The target was 30S ribosomal protein S18.

Target sequence: MIDNIISNSVLFNKTTNSLKNDKCPLEGVDINYKNPELLRKFISKGGRILPRRLTGVCAKNQRKLCEAVKIARILALLPFAQI

Starting antibody Fv, numbered sequentially along each chain: VH: DVQLQESGPSLVKPSQTLSLTCSVTGDSVTKDAYSWIRKFPGNRLEYMGYVHFKGKTDYNPSLKSRISITRDTSKNQYYLDLNSVTTEDTATYYCANLLYYYWGQGTLVTVSA VL: DIVLTQSPATLSVTPGNSVSLSCRASQSIDKDLHWYQQKSHESPRLLIKYADRLESGIPSRFSGSGSGTDFTLSINSVETEDFGMYFCQQWNSPLLTFGGGTKLEIK

Structure prediction before any mutation:
């Protein structure tokens, strides 16, 4: 738990600033399946996409994130969620 | 705007290799994933496989012993090779990007003696 | 393999009436189902992605619904340009598959 939050420290700082300023942490970011390192920052250790309340991602960018993660899983760039 | 265009022979004899080219404009073949799909007489669509931005391929298991998808990044093209064709391989062949839903116009390939 | 079964195979409708097209998956695919239209001598055209998200540039008379195994494409007040083939497509697993299609024709 703490390691997952800490491992997202760059994103967490960006998320904290976005929550304070009502800005999405993925504002202006190219949300793309080709960058699994970025996508991993929004995924739990179990492989599930983190909810918006934890990340502060806006609804529009959350949809883009989910689509990019699904594509990356299909193309074997990210693992599927653990059951 | 991304455009995909198929090219190649319209007639291939049985047992030969069917070879098609997809020319991509408006995007780089190295920056996305590109697929081949075919439509049989009777309107059945079949996904054949892809090559993605790192050059990895994946193929429909029903074709994997006969299919090869390659690319030439300097020409911004990718290719289909289907070996040992039979008349059952007669279809309209499409190149496509199924992640962003771009399709070529298709090319009919007839396999007959 | 995930099999997509489309029904009916053919649907005859008078322009102005509304229709629903069915696609059923052999196993749960969550919302990873997309709808295409293909008119004669044309390439497939995306209508709906992820079950219910209307693609930009597609008329609002098209809508999609469903999750899991049962999916529906609805066309409210069918227009003459809507006649043609409709395919569902899934990519919930590495092997992408298409449904067998529904032909929408004028009654």
């Amino acid at each position: 738990m703490i390691d997952n939050i800490i491992s997202n420290s760059v994103l967490f700082n960006k998320t904290t600033n976005s929550l304070k300023n009502d800005k999405c942490p993925l504002e202006g970011v190219d949300i793309n399946y080709k960058n699994p390192e970025l996508l991993r920052k929004f995924i739990s250790k179990g492989g599930r996409i983190l909810p918006r309340r934890l990340t502060g991602v806006c609804a529009k960018n959350q949809r883009k994130l989910c689509e990019a993660v699904k594509i990356a899983r299909i193309l074997a760039l990210l693992p599927f969620a653990q059951i | 705007d991304v455009q995909l265009q198929e090219s190649g022979p319209s007639l291939v004899k049985p047992s030969q290799t069917l070879s098609l080219t997809c020319s991509v404009t408006g995007d780089s073949v190295t920056k996305d994933a590109y697929s081949w799909i075919r439509k049989f007489p009777g309107n059945r669509l079949e996904y054949m496989g892809y090559v993605h931005f790192k050059g990895k391929t994946d193929y429909n298991p029903s074709l994997k012993s006969r299919i090869s998808i390659t690319r030439d990044t300097s020409k911004n093209q990718y290719y289909l090779d289907l070996n040992s064709v039979t008349t059952e391989d007669t279809a309209t062949y499409y190149c496509a990007n199924l992640l962003y839903y771009y399709w070529g116009q298709g090319t009919l390939v007839t396999v007959s003696a | 393999d995930i099999v997509l079964t489309q029904s009916p195979a053919t649907l005859s409708v008078t322009p102005g009436n509304s229709v629903s097209l069915s696609c059923r998956a052999s196993q749960s695919i969550d919302k990873d189902l997309h709808w295409y239209q293909q008119k004669s001598h044309e390439s497939p055209r995306l209508l709906i992605k992820y079950a219910d998200r209307l693609e930009s540039g597609i008329p609002s008379r098209f809508s999609g619904s469903g999750s899991g195994t049962d999916f529906t494409l609805s066309i409210n007040s069918v227009e003459t340009e809507d006649f043609g083939m409709y395919f569902c497509q899934q990519w919930n697993s590495p092997l992408l598959t298409f449904g067998g299609g529904t032909k929408l024709e004028i009654k």

All structures and binding changes described here were predicted by a computational model, and none was measured.

## Step 1

Heavy-chain K56→D + light-chain W91→F replaced a lysine grazing target A76 and a tryptophan resting on target I74 and L75. Predicted binding was on par with that of the starting design, which remained the working design.

D56 made no lasting contact, and F91 lay against target K70 and I74. Heavy-chain H52 packed against target L75, and heavy-chain Y50 gained hydrogen bonds to the backbone of I74 and L75, possibly offsetting the smaller ring.

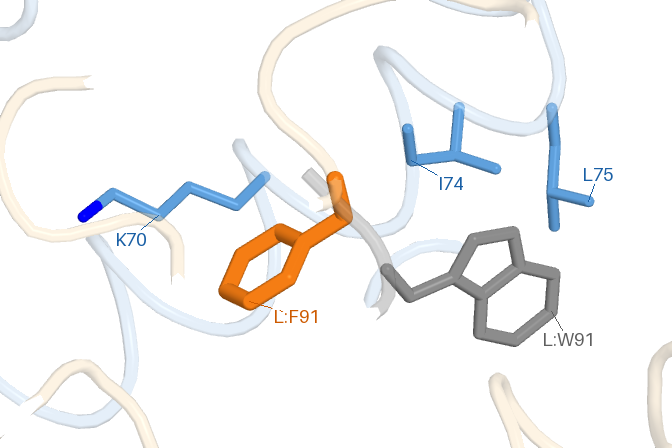
Light-chain W91→F beside target K70, I74 and L75, with the old side chain gray, the new one orange and target residues blue. These views use one predicted model apiece and draw its polar contacts as dashes; some don't hold up in repeat predictions, and the text doesn't count them.

## Step 2

Heavy-chain Y50→N + light-chain D32→E altered a ring lying on target L75 and an aspartate salt-bridged to target K70. The modelled hold on the target became far looser, and the pair was discarded.

No reliable binding geometry emerged. Glutamate kept the charge, so the loss of aromatic cover over L75 was a plausible cause, although the longer acid may also have fitted poorly.

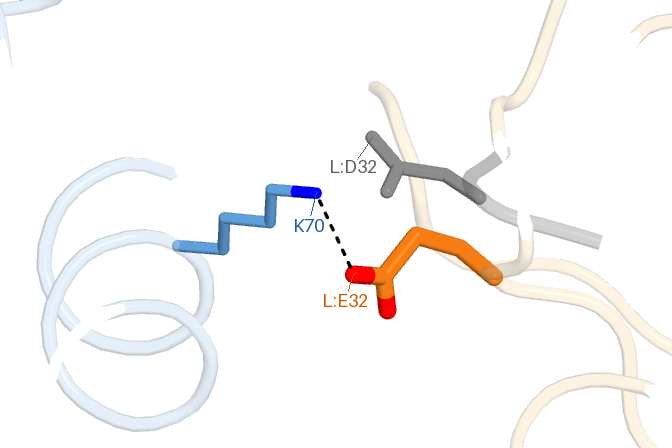
Light-chain D32→E near target K70.

## Step 3

Heavy-chain F53→N + L99→G affected two hydrophobic residues: F53 lay against target Y33, K34 and L77, and L99 against target Y33 and I71. The prediction placed the variant far below the working design.

It could not be positioned with confidence. Both replacements removed nonpolar surface around target Y33, probably leaving that ring poorly buried.

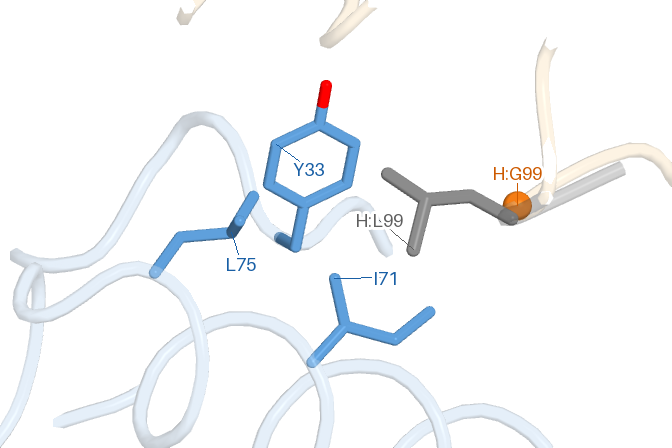
Heavy-chain L99→G, overlaid on the earlier design's pose, with target Y33, I71 and L75.

## Step 4

Light-chain K49→N + R53→K changed a framework lysine skimming target E67 and a CDR-L2 arginine that formed a salt bridge with E67 while lying against the like-charged target R63. The complex was predicted to form far less readily.

Its arrangement was uncertain. Asparagine removed a positive charge near E67, and lysine lacks arginine's broad hydrogen-bonding group; either could have weakened this pairing.

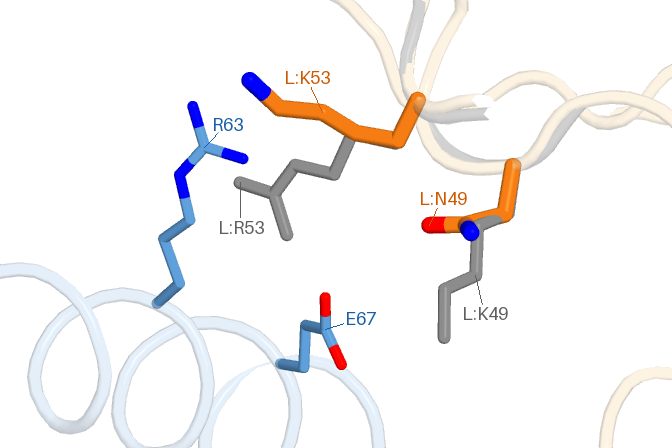
Light-chain R53→K and K49→N, overlaid on the earlier design's pose, with target R63 and E67.

## Step 5

Heavy-chain Y50→W + light-chain D32→Q revisited the residues facing target L75 and K70, respectively. Computed binding matched that of the working design, which was retained.

W50 still covered L75, whereas Q32 only brushed K70, and light-chain R53 no longer packed against target R63. Heavy-chain D32 gained a salt bridge to target K34, and heavy-chain H52 settled against target L75 and L77. Another aromatic ring thus seemed acceptable at position 50, and the K70 salt bridge dispensable in this setting.

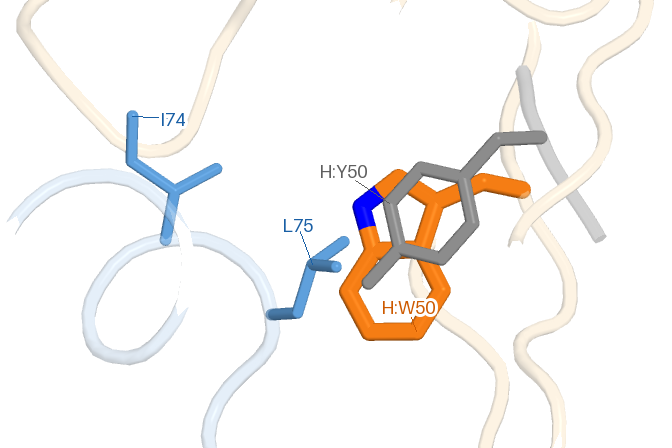
Heavy-chain Y50→W with target I74 and L75.

## Step 6

Heavy-chain F53→S + light-chain S93→G replaced the CDR-H2 ring contacting target Y33, K34 and L77 and a serine at the edge of target I74. The predicted grip was far looser.

The model settled on no dependable pose. As in step 3, a small polar residue had displaced F53, suggesting a need for its hydrophobic bulk, though glycine could also have loosened CDR-L3.

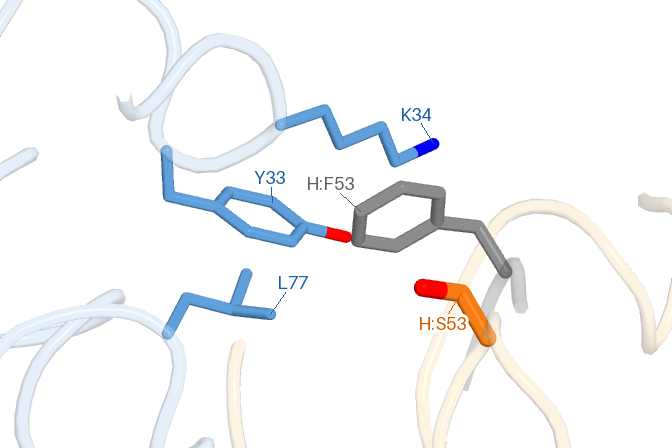
Heavy-chain F53→S with target Y33, K34 and L77.

## Step 7

Light-chain K49→N + R53→Y removed both positive charges beside target E67, including the arginine that bridged to it. The variant ranked far below the working design in predicted binding.

Its contacts could not be assigned reliably. Loss of charge complementarity was a likely reason, but because step 4 also included K49→N, that replacement alone might have explained both results.

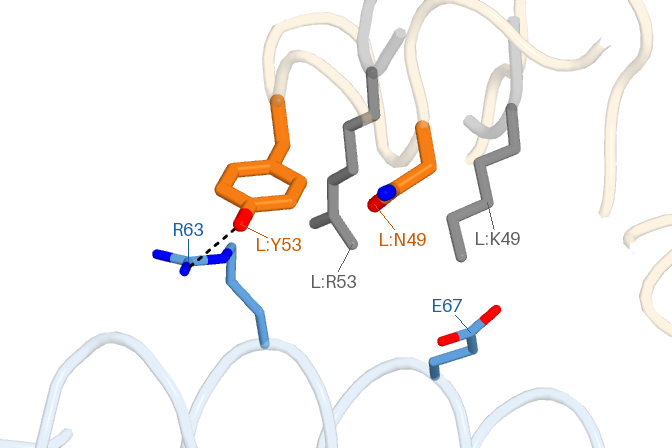
Light-chain R53→Y and K49→N with target R63 and E67.

## Step 8

Heavy-chain D32→P + L99→R exchanged a CDR-H1 aspartate hydrogen-bonded to target Y33 and the CDR-H3 leucine against target Y33 and I71. In the model, the complex formed far less readily.

No placement was convincing. Proline could not supply the side-chain hydrogen bond and may have distorted the loop, while arginine brought a long, charged group to a nonpolar patch.

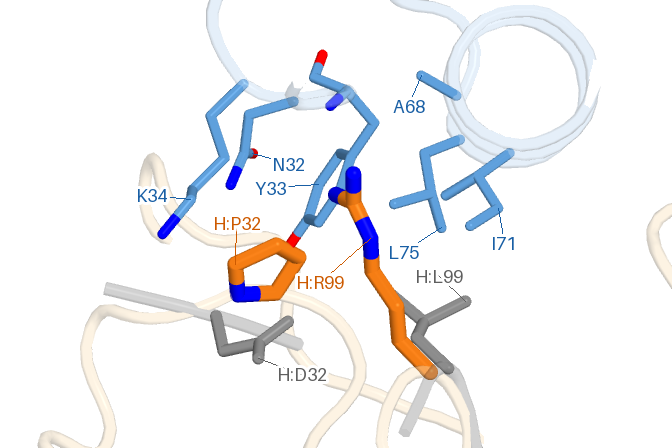
Heavy-chain L99→R and D32→P, overlaid on the earlier design's pose, with target residues including Y33, K34, I71 and L75.

## Step 9

Heavy-chain H52→R + light-chain N92→Y enlarged two peripheral residues, the histidine grazing target L75 and L77 and the asparagine grazing target I74 and F80. Predicted binding was far worse than that of the working design.

The binding mode was unresolved, and the faint original contacts did not explain the loss. Crowding, or a charge beside the target leucines, may have contributed.

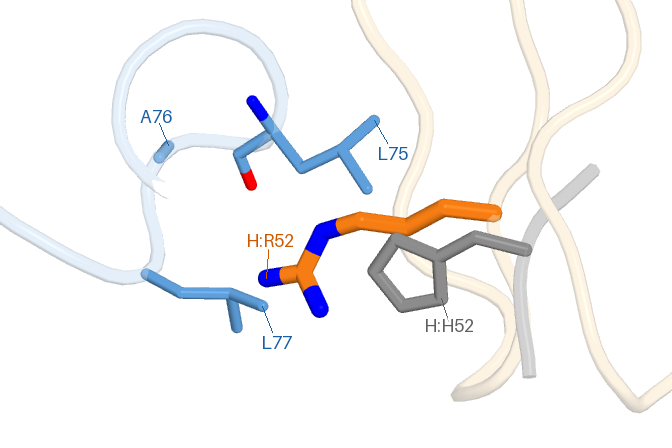
Heavy-chain H52→R with target L75, A76 and L77.

## Step 10

Heavy-chain L99→N + light-chain D32→F + light-chain Y50→M changed the residues that met target Y33 and I71, target K70, and target E67, respectively. The computed hold was looser, and none was kept.

The pose was again doubtful. A polar asparagine probably suited Y33 and I71 poorly, but the variant also gave up the K70 salt bridge and the ring against E67.

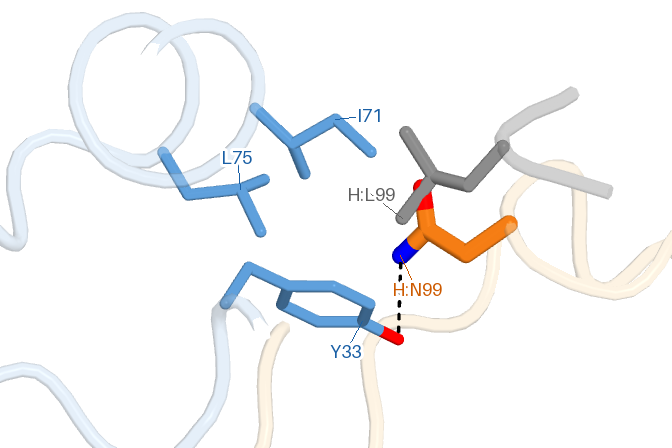
Heavy-chain L99→N with target Y33, I71 and L75.

## Step 11

Heavy-chain K56→R + heavy-chain Y100→K + light-chain N92→R involved only light contacts: with target A76, target N32 and Y33, and target I74 and F80, respectively. The prediction placed this variant above the working design, and all three were carried forward.

R56 now packed against A76, K100 had no persistent partner, and R92 merely brushed F80. Arginine's flat end group may have covered A76 better, but its contribution was not isolated.

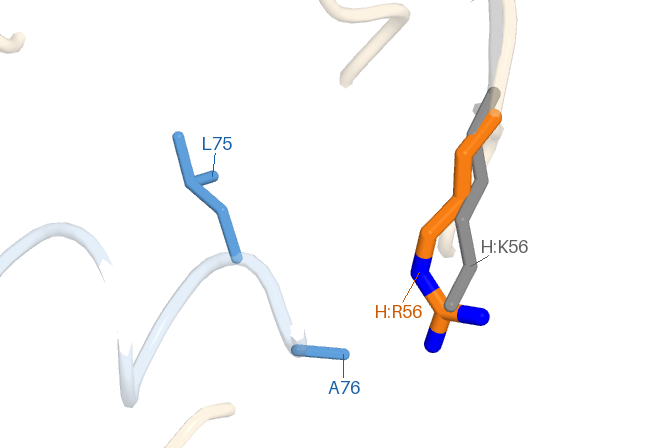
Heavy-chain K56→R with target L75 and A76.

## Step 12

Heavy-chain D58→G + light-chain W91→V + light-chain S93→T replaced the tryptophan on target I74 and two residues then lacking stable target contacts. The complex was predicted to form about as readily, so the working design stood.

G58 made no steady contact, V91 grazed I74, and T93 grazed target I74 and F80. Heavy-chain R56 lost its packing on target A76, while light-chain L96 came against I74, perhaps substituting for the ring.

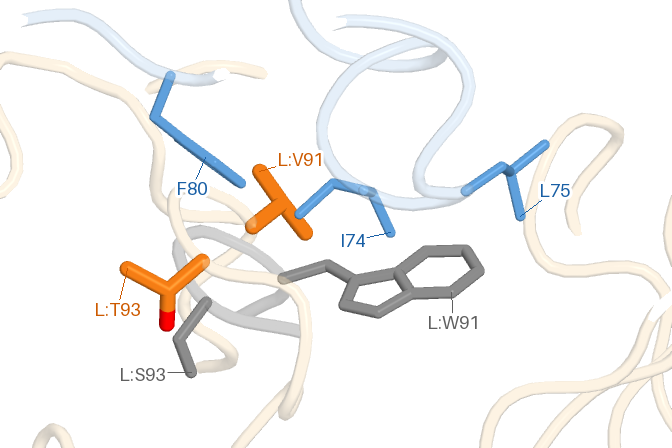
Light-chain W91→V and S93→T with target I74, L75 and F80.

## Step 13

Heavy-chain Y50→Q + heavy-chain R56→F + light-chain R92→K altered residues resting on target L75, resting on target A76 and skimming target F80, respectively. Modelled binding was far poorer than that of the working design.

No trustworthy complex was obtained. Together with steps 2 and 5, this suggested that an amide could not replace an aromatic ring over L75, although the other replacements may have shared responsibility.

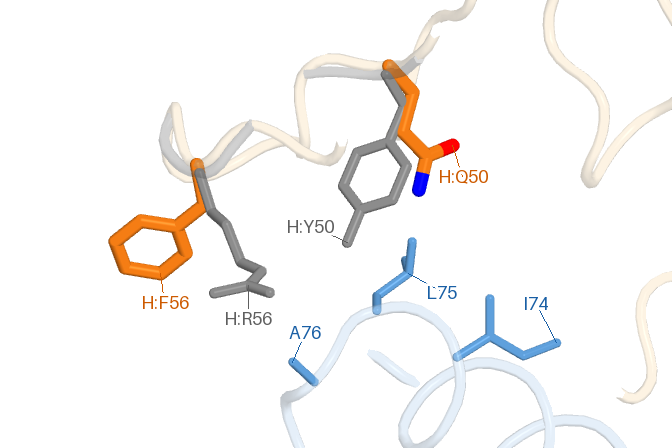
Heavy-chain R56→F and Y50→Q, overlaid on the earlier design's pose, with target I74, L75 and A76.

## Step 14

Light-chain E55→M + W91→V changed a glutamate with no regular target partner and the tryptophan against target I74. The predicted hold was neither tighter nor looser, and the pair was not adopted.

M55 remained unengaged, and V91 touched I74 only lightly. Light-chain K49 gained a salt bridge to target E67, light-chain Y50 reached target K70, and light-chain R53 was no longer close to the charge of target R63. These shifts may have balanced the thinner I74 contact and the loss of heavy-chain R56 packing on target A76.

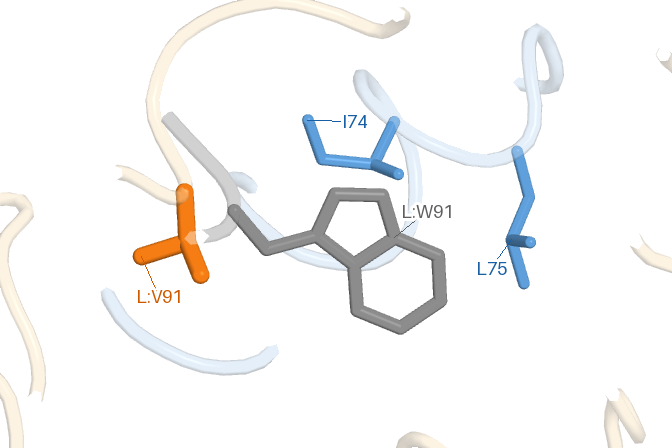
Light-chain W91→V with target I74 and L75.

## Step 15

Heavy-chain L99→V + light-chain L95→P replaced the leucine against target Y33 and I71 and a CDR-L3 leucine without a lasting contact. The variant ranked above the working design in predicted binding and succeeded it.

V99 preserved both contacts, and P95 made no steady one. Heavy-chain Y50 gained hydrogen bonds to the backbone of target I74 and L75, and light-chain Y50 packed against target K70. Unlike glycine, arginine or asparagine, valine retained a nonpolar side chain at position 99. Its compactness, or stiffening of CDR-L3 by proline, may have allowed closer seating.

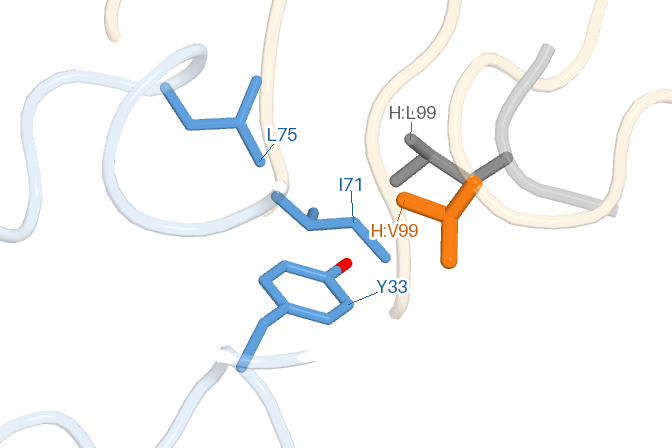
Heavy-chain L99→V with target Y33, I71 and L75.

## Step 16

Heavy-chain T30→A + light-chain W91→V changed a threonine with no stable target contact and the tryptophan, which now lay on target I71 and I74. The complex was predicted to form more readily, and both replacements were kept.

A30 remained unengaged and V91 grazed I74, while heavy-chain L98 came to rest on target L75. The smaller valine may have allowed repacking, but it had brought no net gain in steps 12 and 14, so T30→A or the newer background probably mattered.

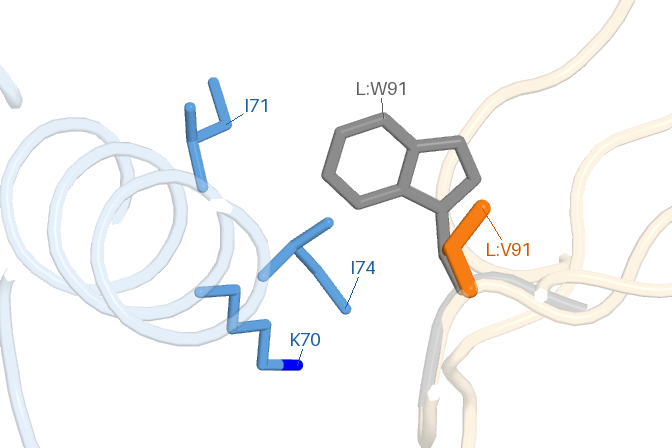
Light-chain W91→V with target K70, I71 and I74.

## Final design and target preferences

The best design came from step 16 and combined heavy-chain T30→A + K56→R + L99→V + Y100→K with light-chain W91→V + N92→R + L95→P. It was predicted to bind far better than the starting design, with moderate confidence in the interface.

Final sequence: VH: DVQLQESGPSLVKPSQTLSLTCSVTGDSVAKDAYSWIRKFPGNRLEYMGYVHFKGRTDYNPSLKSRISITRDTSKNQYYLDLNSVTTEDTATYYCANLVKYYWGQGTLVTVSA VL: DIVLTQSPATLSVTPGNSVSLSCRASQSIDKDLHWYQQKSHESPRLLIKYADRLESGIPSRFSGSGSGTDFTLSINSVETEDFGMYFCQQVRSPPLTFGGGTKLEIK

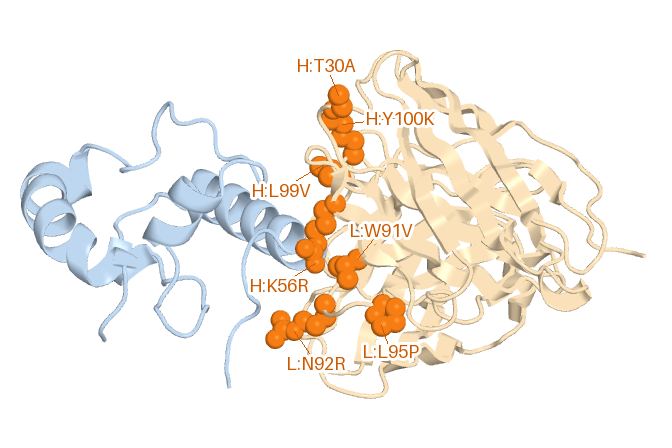
The final complex, with the target pale blue, the binder pale orange and side chains differing from the start shown as orange spheres.

The predictions favored nonpolar cover over the target's helical I71, I74 and L75 and its loop residues Y33 and L77. This meant an aromatic ring at heavy-chain 50 over L75, where tyrosine also hydrogen-bonded to the backbone; phenylalanine at heavy-chain 53 against Y33, K34 and L77; and valine or leucine at heavy-chain 99 against Y33 and I71. Light-chain P94 and L96 covered I74 in the final design, and light-chain 91 did not need a large ring.

Polar contacts bordered this patch. Heavy-chain D32 and the backbone of K31 hydrogen-bonded to target Y33 and K34, respectively. Light-chain D32 paired with target K70, although a glutamine variant was tolerated. Target E67 appeared to prefer a nearby positive charge, supplied initially by light-chain R53 and finally by K49.

With the caveat that replacements were always tested in combination, the predictions argued against small or polar residues at heavy-chain 50 and 53; glycine, asparagine or arginine at heavy-chain 99; and disturbing the basic light-chain pair at 49 and 53.